Client: The target is a ferredoxin from Actinomycetes.

Target sequence: MTYVIGKPCVDVMDRACVEECPVDCIYEGARALYIHPDECVDCGACEPVCPVEAIYYEDDLPDEFEAYKEDNDAFFSETLPGRDEPLGSPGGAAKLGPVAADAPLVASLPPQQP

Starting nanobody, numbered sequentially along the chain: QVQLVESGGGLVQAGASLRLSCAASGSFSHVIIIETGWYRQAPGKQRELVAAIDLALAEINYADSVKGRFTISRDRAKNMVYLQMNSLKPEDTAVYYCNFLYFRYGTLLESWGQGTQVTVSS

Co-folded model of the target and the binder:
Amino acid sequence: MTYVIGKPCVDVMDRACVEECPVDCIYEGARALYIHPDECVDCGACEPVCPVEAIYYEDDLPDEFEAYKEDNDAFFSETLPGRDEPLGSPGGAAKLGPVAADAPLVASLPPQQP
Amino acid sequence: QVQLVESGGGLVQAGASLRLSCAASGSFSHVIIIETGWYRQAPGKQRELVAAIDLALAEINYADSVKGRFTISRDRAKNMVYLQMNSLKPEDTAVYYCNFLYFRYGTLLESWGQGTQVTVSS
Repeated sequence: MTYVIGKPCVDVMDRACVEECPVDCIYEGARALYIHPDECVDCGACEPVCPVEAIYYEDDLPDEFEAYKEDNDAFFSETLPGRDEPLGSPGGAAKLGPVAADAPLVASLPPQQP
Repeated sequence: QVQLVESGGGLVQAGASLRLSCAASGSFSHVIIIETGWYRQAPGKQRELVAAIDLALAEINYADSVKGRFTISRDRAKNMVYLQMNSLKPEDTAVYYCNFLYFRYGTLLESWGQGTQVTVSS
């Protein structure tokens, strides 16, 4: 089980959640943040600090954000533009640094927020 | 590739209800569905949107002509999309098509069903 970051994070990227993650499993894309589904330890510390309420435990994910579950996973499991291989499990967001790409769904969205 | 089959069409009287079903099958490996919906095409007219669930924007959109009468819904576990059509009118007569818009390995693809006929007599 994991936590999923939904649509409200797109083009906001507040990052309060990053500071709360004890295993550093919240990664930075170009337009959104992504929680690594296998590195996450289900602690829940990230969820209440998000000012746009974008973070949900997998079992509590609203139906309207279900596609973001697959997209969050694709960020790590599929080859992103500009790369030769998937990110896989880097073992910490600080090691990898910001990624100048997004998973397909997020990349396809029109600009969010005025 | 995702394959779609519609069912539930038929001939009904004005004021009646019908429920259309769309069964999605095939390989869902590396598939991210971003929109699913129903379109219709009457003879001599262009295909038009009836109802869609935009999974990327988390929105549901209805054509003005069906608002309040039609309801789109989805059963993710069964890979089914439904259109509940209430208070049917003769102008709702058309072939109804199910549609999925999705990424597969990052490529944007679109699948359509073969359509199901709905005929509403006055």

Consultant: All the structures and binding effects here come from computation rather than measurement.

Client: The first mutant changes the binder's CDR2: leucine 55 to isoleucine and alanine 56 to aspartate. Leu55 grazes target Glu64, Ala67 and Tyr68, while Ala56 rests on target Leu105 and makes a backbone hydrogen bond to Tyr68. Is it predicted to bind less well than the start?

Consultant: Yes, far less well, with no reliable binding pose. A charge beside the target's nonpolar Leu105 could be costly, though the two edits are not separated here.

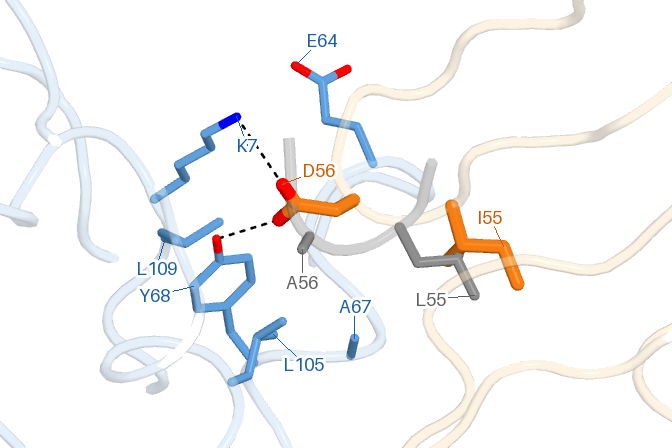
Alanine 56 to aspartate and leucine 55 to isoleucine near target Tyr68 and Leu105, with old side chains gray, new ones orange and target residues blue. Only one of the repeated predictions is pictured each time, with dashes for its possible hydrogen bonds; only those that persist from model to model count as bonds in the text.

Client: Take histidine 30 to phenylalanine, valine 31 to tyrosine and isoleucine 34 to threonine in CDR1, plus leucine 55 to glycine. On the target, His30 hydrogen-bonds to Glu78, Val31 brushes Glu70 and Ile34 lies against Leu105. Tighter, looser or the same?

Consultant: Much looser, by prediction, and the binder cannot be placed with confidence. Lost nonpolar packing or a floppier CDR2 might contribute, but no single edit can be blamed.

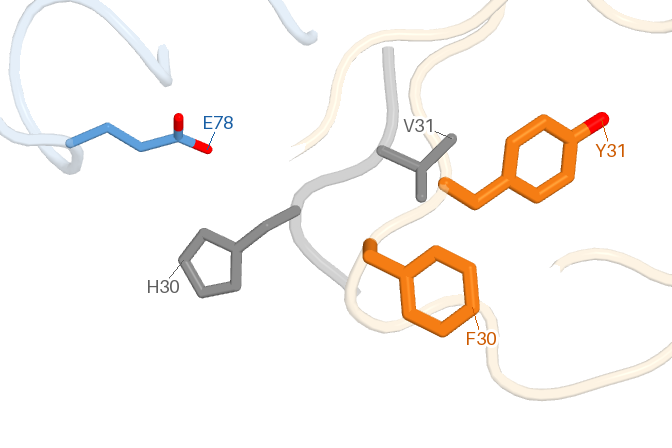
Valine 31 to tyrosine and histidine 30 to phenylalanine, laid onto the starting pose, with target Glu78.

Client: Could leucine 57 to aspartate with phenylalanine 103 to leucine boost predicted affinity? Leu57, in CDR2, contacts target Leu109 and Pro110; Phe103, in CDR3, contacts target Pro104 and Ser108.

Consultant: No, predicted binding drops sharply and no dependable pose emerges. Both original side chains cover largely nonpolar surface, so charging one and shrinking the other may undermine the packing.

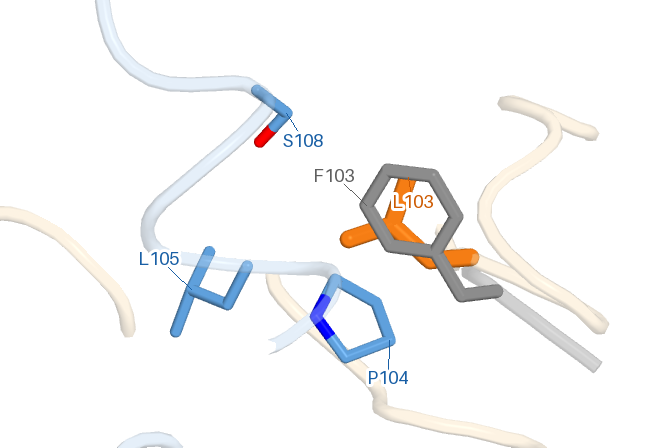
Phenylalanine 103 to leucine beside target Pro104, Leu105 and Ser108.

Client: Does the binder do better with glycine 106 to serine and threonine 107 to valine, in CDR3? Gly106 only skims target Glu78 and Pro104, and Thr107 has no lasting contact.

Consultant: Yes, it is predicted to bind better, and this becomes the working design. Ser106 now packs against the target's Pro104, while Val107 stays clear. The added contact is a plausible cause, although valine could help by shaping the loop.

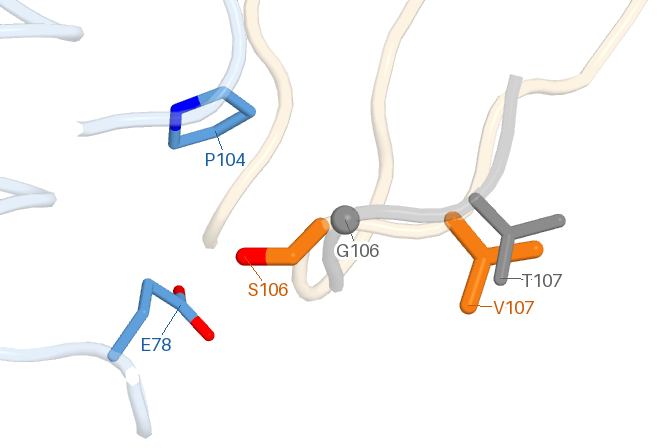
Glycine 106 to serine and threonine 107 to valine, with target Glu78 and Pro104.

Client: Now valine 31 to isoleucine and serine 106 to phenylalanine, at the positions touching target Glu70 and Pro104. Is predicted binding weaker than in the working design?

Consultant: No, it is expected to be about as good, so the working design stays. Ile31 still just brushes Glu70, while Phe106 spreads over target Leu80, Pro81, Ala103 and Pro104. Packing grows elsewhere too, but binder Leu57 loses a backbone hydrogen bond to target Lys7. More contact does not necessarily help.

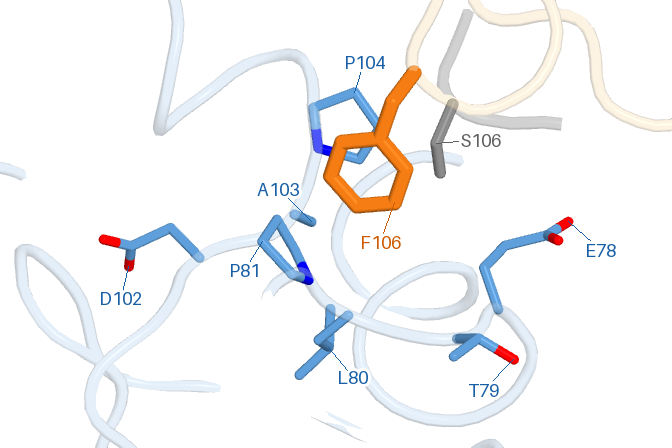
Serine 106 to phenylalanine near target Leu80, Pro81, Ala103 and Pro104.

Client: What is the verdict on histidine 30 to asparagine alone? His30 leans on target Glu78 and hydrogen-bonds to it.

Consultant: The prediction is looser binding. Asn30 hardly reaches target Ser77 and Glu78, and the binder's framework Arg76 loses its salt bridge to target Glu70. Binder Ser106 picks up hydrogen bonds to Glu78, and binder Arg74 pairs with target Glu66, but these apparently do not compensate.

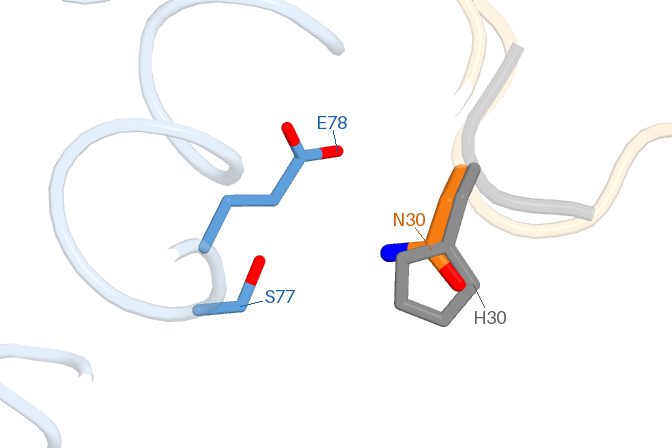
Histidine 30 to asparagine beside target Ser77 and Glu78.

Client: Might leucine 55 to isoleucine with leucine 57 to isoleucine strengthen modelled binding? Leu55 is a marginal contact, whereas Leu57 covers target Leu109 and Pro110 and bonds to Lys7 through its backbone.

Consultant: No, binding is expected to weaken. Ile55 remains marginal, and Ile57 lies against Lys7, giving up the hydrogen bond and both nonpolar partners. Isoleucine branches closer to the backbone, which may fit this patch poorly.

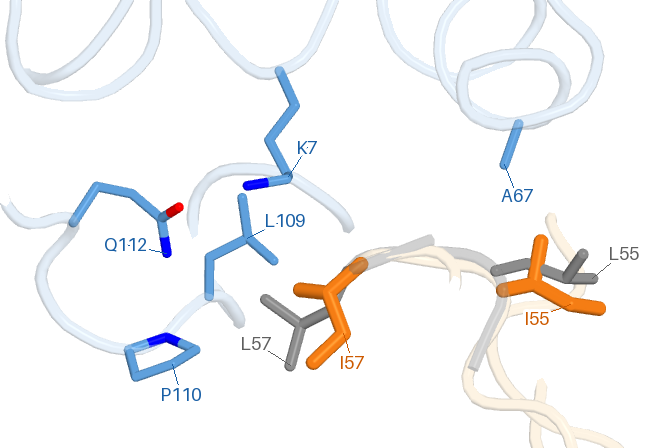
Leucine 57 to isoleucine and leucine 55 to isoleucine, with target Lys7, Ala67, Leu109 and Pro110.

Client: Is binding better with alanine 58 to valine? Ala58, in CDR2, sits against target Glu64.

Consultant: Yes, the modelled binding improves, and the edit joins the working design. Val58 keeps Glu64 and also reaches target Lys7 and Phe65. Its extra methyl groups probably fill space that alanine leaves open, outweighing the loss of Leu57's backbone bond to Lys7.

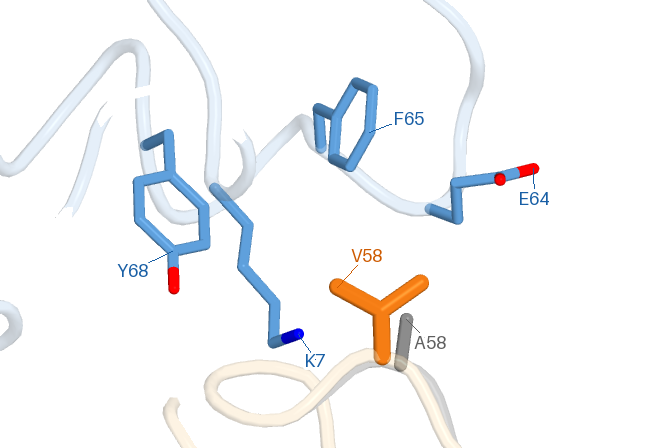
Alanine 58 to valine among target Lys7, Glu64, Phe65 and Tyr68.

Client: Next come histidine 30 to arginine and isoleucine 32 to tyrosine. His30 bonds to target Glu78, and Ile32, also in CDR1, nestles against target Glu70, Asp71 and Leu105. Does binding suffer?

Consultant: No, it is predicted to hold about level, and neither edit is kept. Tyr32 preserves that packing and adds a hydrogen bond to Asp71. Arg30 finds no stable partner, and binder Phe103 loses touch with target Ser108. Gains and losses may cancel.

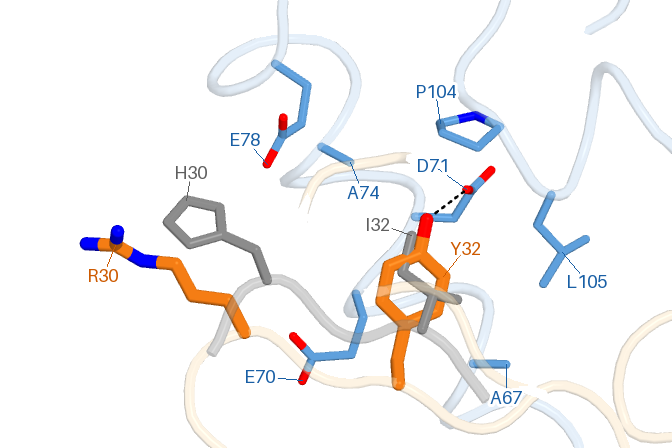
Isoleucine 32 to tyrosine and histidine 30 to arginine, with target Glu70, Asp71, Glu78 and Leu105.

Client: Tighter, looser or the same with valine 31 to threonine and tyrosine 105 to histidine? Val31 grazes target Glu70, and Tyr105, in CDR3, grazes target Glu78.

Consultant: About the same in the prediction, so the working design stands. Both replacements touch just as lightly, which may be why they matter little. A new salt bridge from binder Arg76 to target Asp63 brings no clear gain.

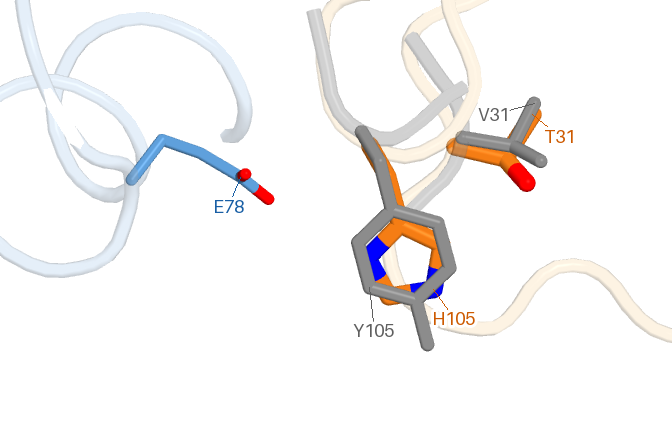
Valine 31 to threonine and tyrosine 105 to histidine, with target Glu78.

Client: Could alanine 56 to aspartate raise predicted affinity on its own? Ala56 still meets target Tyr68 and Leu105.

Consultant: No, computed binding falls steeply, with no trustworthy pose. This time the edit is isolated. Aspartate probably forces extra bulk and charge into a snug nonpolar spot on an already acidic target.

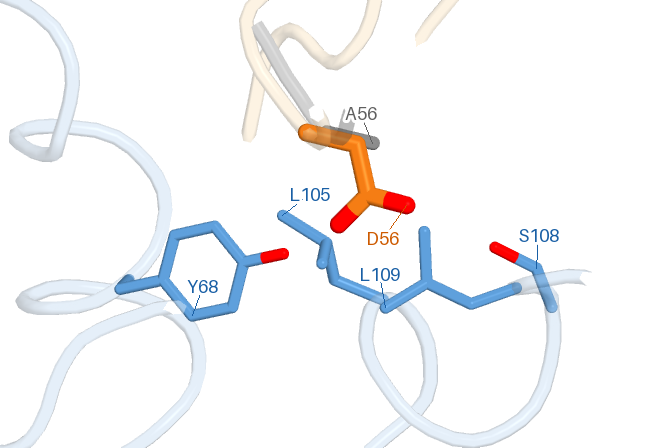
Alanine 56 to aspartate, laid onto the working design's pose, near target Tyr68, Leu105, Ser108 and Leu109.

Client: Does binding improve with leucine 57 to alanine and serine 106 to glycine? Leu57 covers target Leu109 and Pro110, and Ser106 meets target Pro104.

Consultant: No, it is predicted to be far worse. Ala57 regains the backbone bond to target Lys7 but leaves Leu109 and Pro110, and Gly106 scarcely touches Pro104. Binder Ile32 now reaches that proline, yet trimming both side chains seems to sacrifice too much packing.

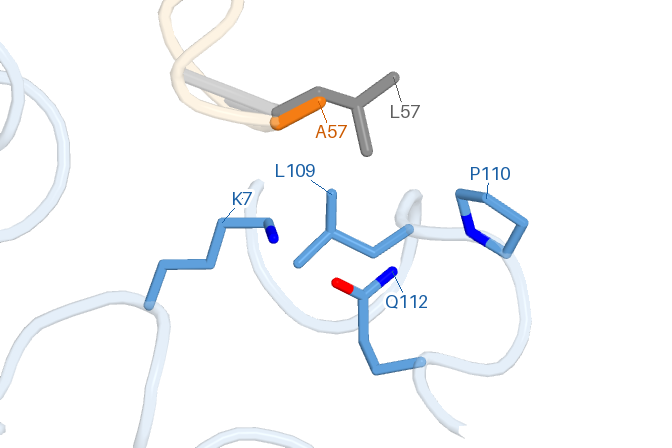
Leucine 57 to alanine near target Lys7, Leu109, Pro110 and Gln112.

Client: Consider leucine 57 to phenylalanine and valine 58 to alanine. Leu57 has those same partners, and Val58 contacts target Lys7, Glu64 and Phe65. Does this mutant bind less well?

Consultant: Yes, far less well by prediction, with no convincing pose. Alanine undoes an earlier gain, but earlier designs dock with it, so the aromatic ring may also be too bulky at position 57.

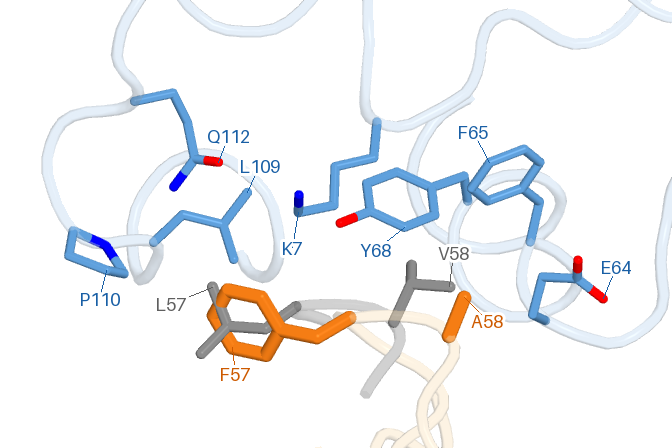
Leucine 57 to phenylalanine and valine 58 to alanine, with target Lys7, Glu64, Phe65, Leu109 and Pro110.

Client: Your verdict on glutamate 35 to asparagine, leucine 55 to isoleucine, valine 58 to isoleucine and leucine 101 to glutamate? Glu35 in CDR1 and Leu101 in CDR3 have no persistent target contact, Leu55 has only light ones, and Val58 packs as before.

Consultant: Tighter, as modelled, and all four enter the working design. Ile58 keeps target Lys7, Glu64 and Phe65, perhaps filling that space more fully. Ile55 skims target Glu64 and Ala67, Asn35 and Glu101 stay off the interface, and binder Arg76 loses its salt bridge to target Glu66. The contacts do not reveal which edit helps.

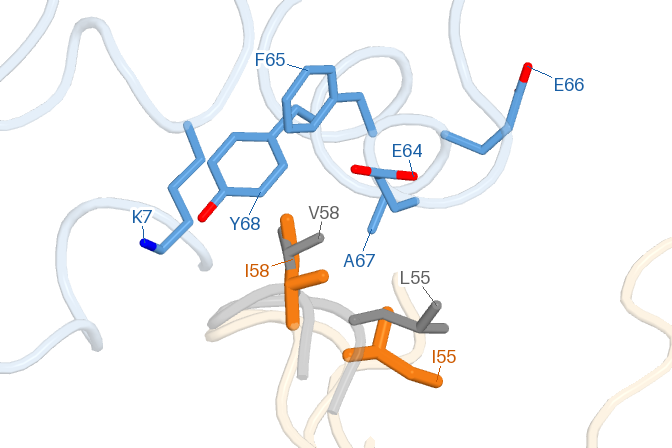
Valine 58 to isoleucine and leucine 55 to isoleucine, with target Lys7, Glu64, Phe65 and Ala67.

Client: Could valine 31 to asparagine boost predicted binding? Val31 still only brushes target Glu70.

Consultant: No, it is predicted to reduce binding greatly. Asn31 brushes Glu70 too, binder Arg76 regains its bridge to target Glu66, and binder Ser106 adds a backbone bond to target Glu78, so the contacts do not explain the drop. Valine, isoleucine and threonine all branch next to the backbone, which may support this loop's shape.

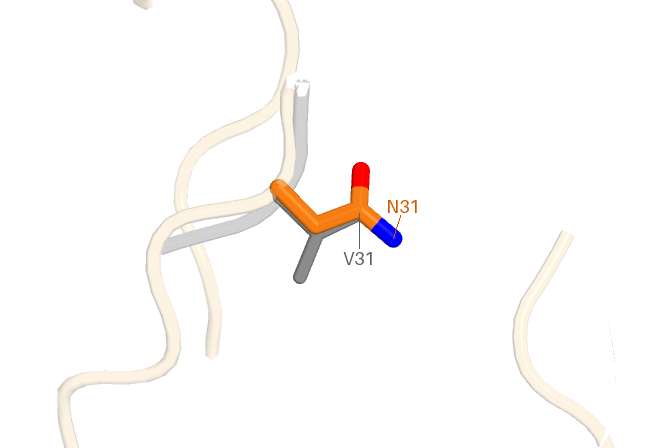
Valine 31 to asparagine, with no target residue near enough to be drawn.

Client: Is binding better with isoleucine 32 to valine? Ile32 packs against target Glu70, Asp71 and Leu105.

Consultant: No, the prediction is far worse. Val32 no longer reaches Asp71, and binder Ser106 slips off target Pro104, although Arg76 again bridges to Glu66. Since the tyrosine mutant holds level, position 32 seems to need sufficient reach.

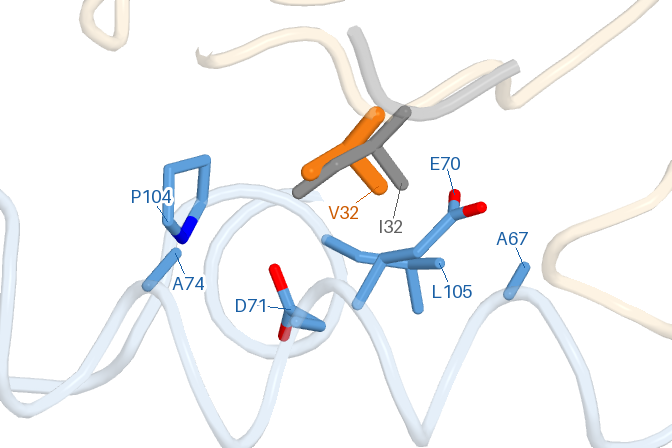
Isoleucine 32 to valine among target Glu70, Asp71, Pro104 and Leu105.

Client: Take isoleucine 34 to phenylalanine, phenylalanine 103 to isoleucine, tyrosine 105 to arginine and serine 106 to threonine. On the target, Ile34 contacts Leu105, Phe103 contacts Pro104 and Ser108, Tyr105 grazes Glu78 and Ser106 meets Pro104. Is binding weaker?

Consultant: Yes, it is predicted to be much weaker, and no pose is reliable. Reshaping several contacts around the target's Pro104 and Leu105 may spoil the fit, though the individual effects are unknown.

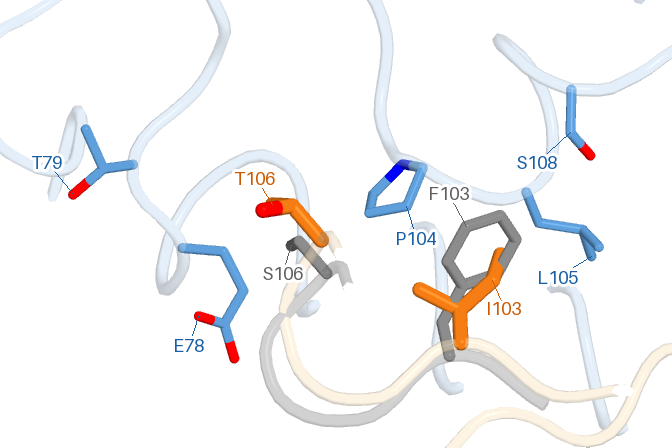
Phenylalanine 103 to isoleucine and serine 106 to threonine, with target Glu78, Pro104, Leu105 and Ser108.

Client: Which design is best overall?

Consultant: The working design, carrying Asn35, Ile55, Ile58, Glu101, Ser106 and Val107. It is predicted to bind far better than the start, with a confidently modelled interface.

Final sequence: QVQLVESGGGLVQAGASLRLSCAASGSFSHVIIINTGWYRQAPGKQRELVAAIDIALIEINYADSVKGRFTISRDRAKNMVYLQMNSLKPEDTAVYYCNFEYFRYSVLLESWGQGTQVTVSS

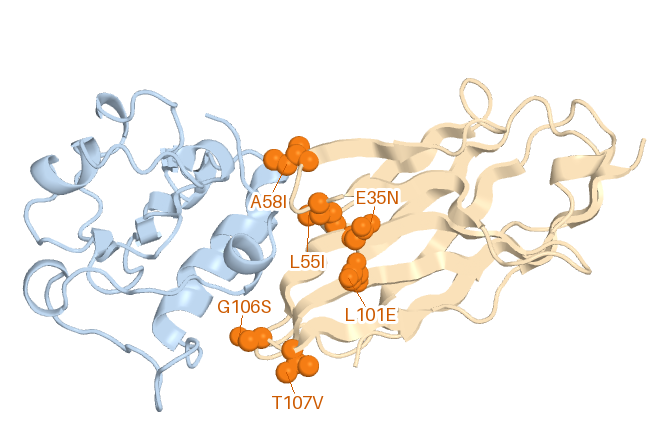
The final complex, with the target pale blue, the binder pale orange and side chains that differ from the start as orange spheres.

Client: What does this target want from a binder?

Consultant: The predictions favor well-fitted nonpolar packing. Binder Ile32, Ile34 and Ala56 gather around target Leu105, with Ala56 also bonding to Tyr68 through its backbone. They favor a side chain longer than valine at 32, small uncharged alanine at 56, leucine at 57 for target Leu109 and Pro110, and valine or isoleucine at 58 for target Lys7, Glu64 and Phe65. Binder Phe103 and Ser106 cover target Pro104, and binder Arg76 rests on target Glu66.

They disfavor aspartate at 56, valine at 32 and asparagine at 30 or 31. Every mutant replacing Ile34, Leu57 or Phe103 is also predicted to bind less well, though always alongside other edits. Despite the target's acidity, extra salt bridges and hydrogen bonds do not reliably improve predicted binding, so preserving the packing comes first.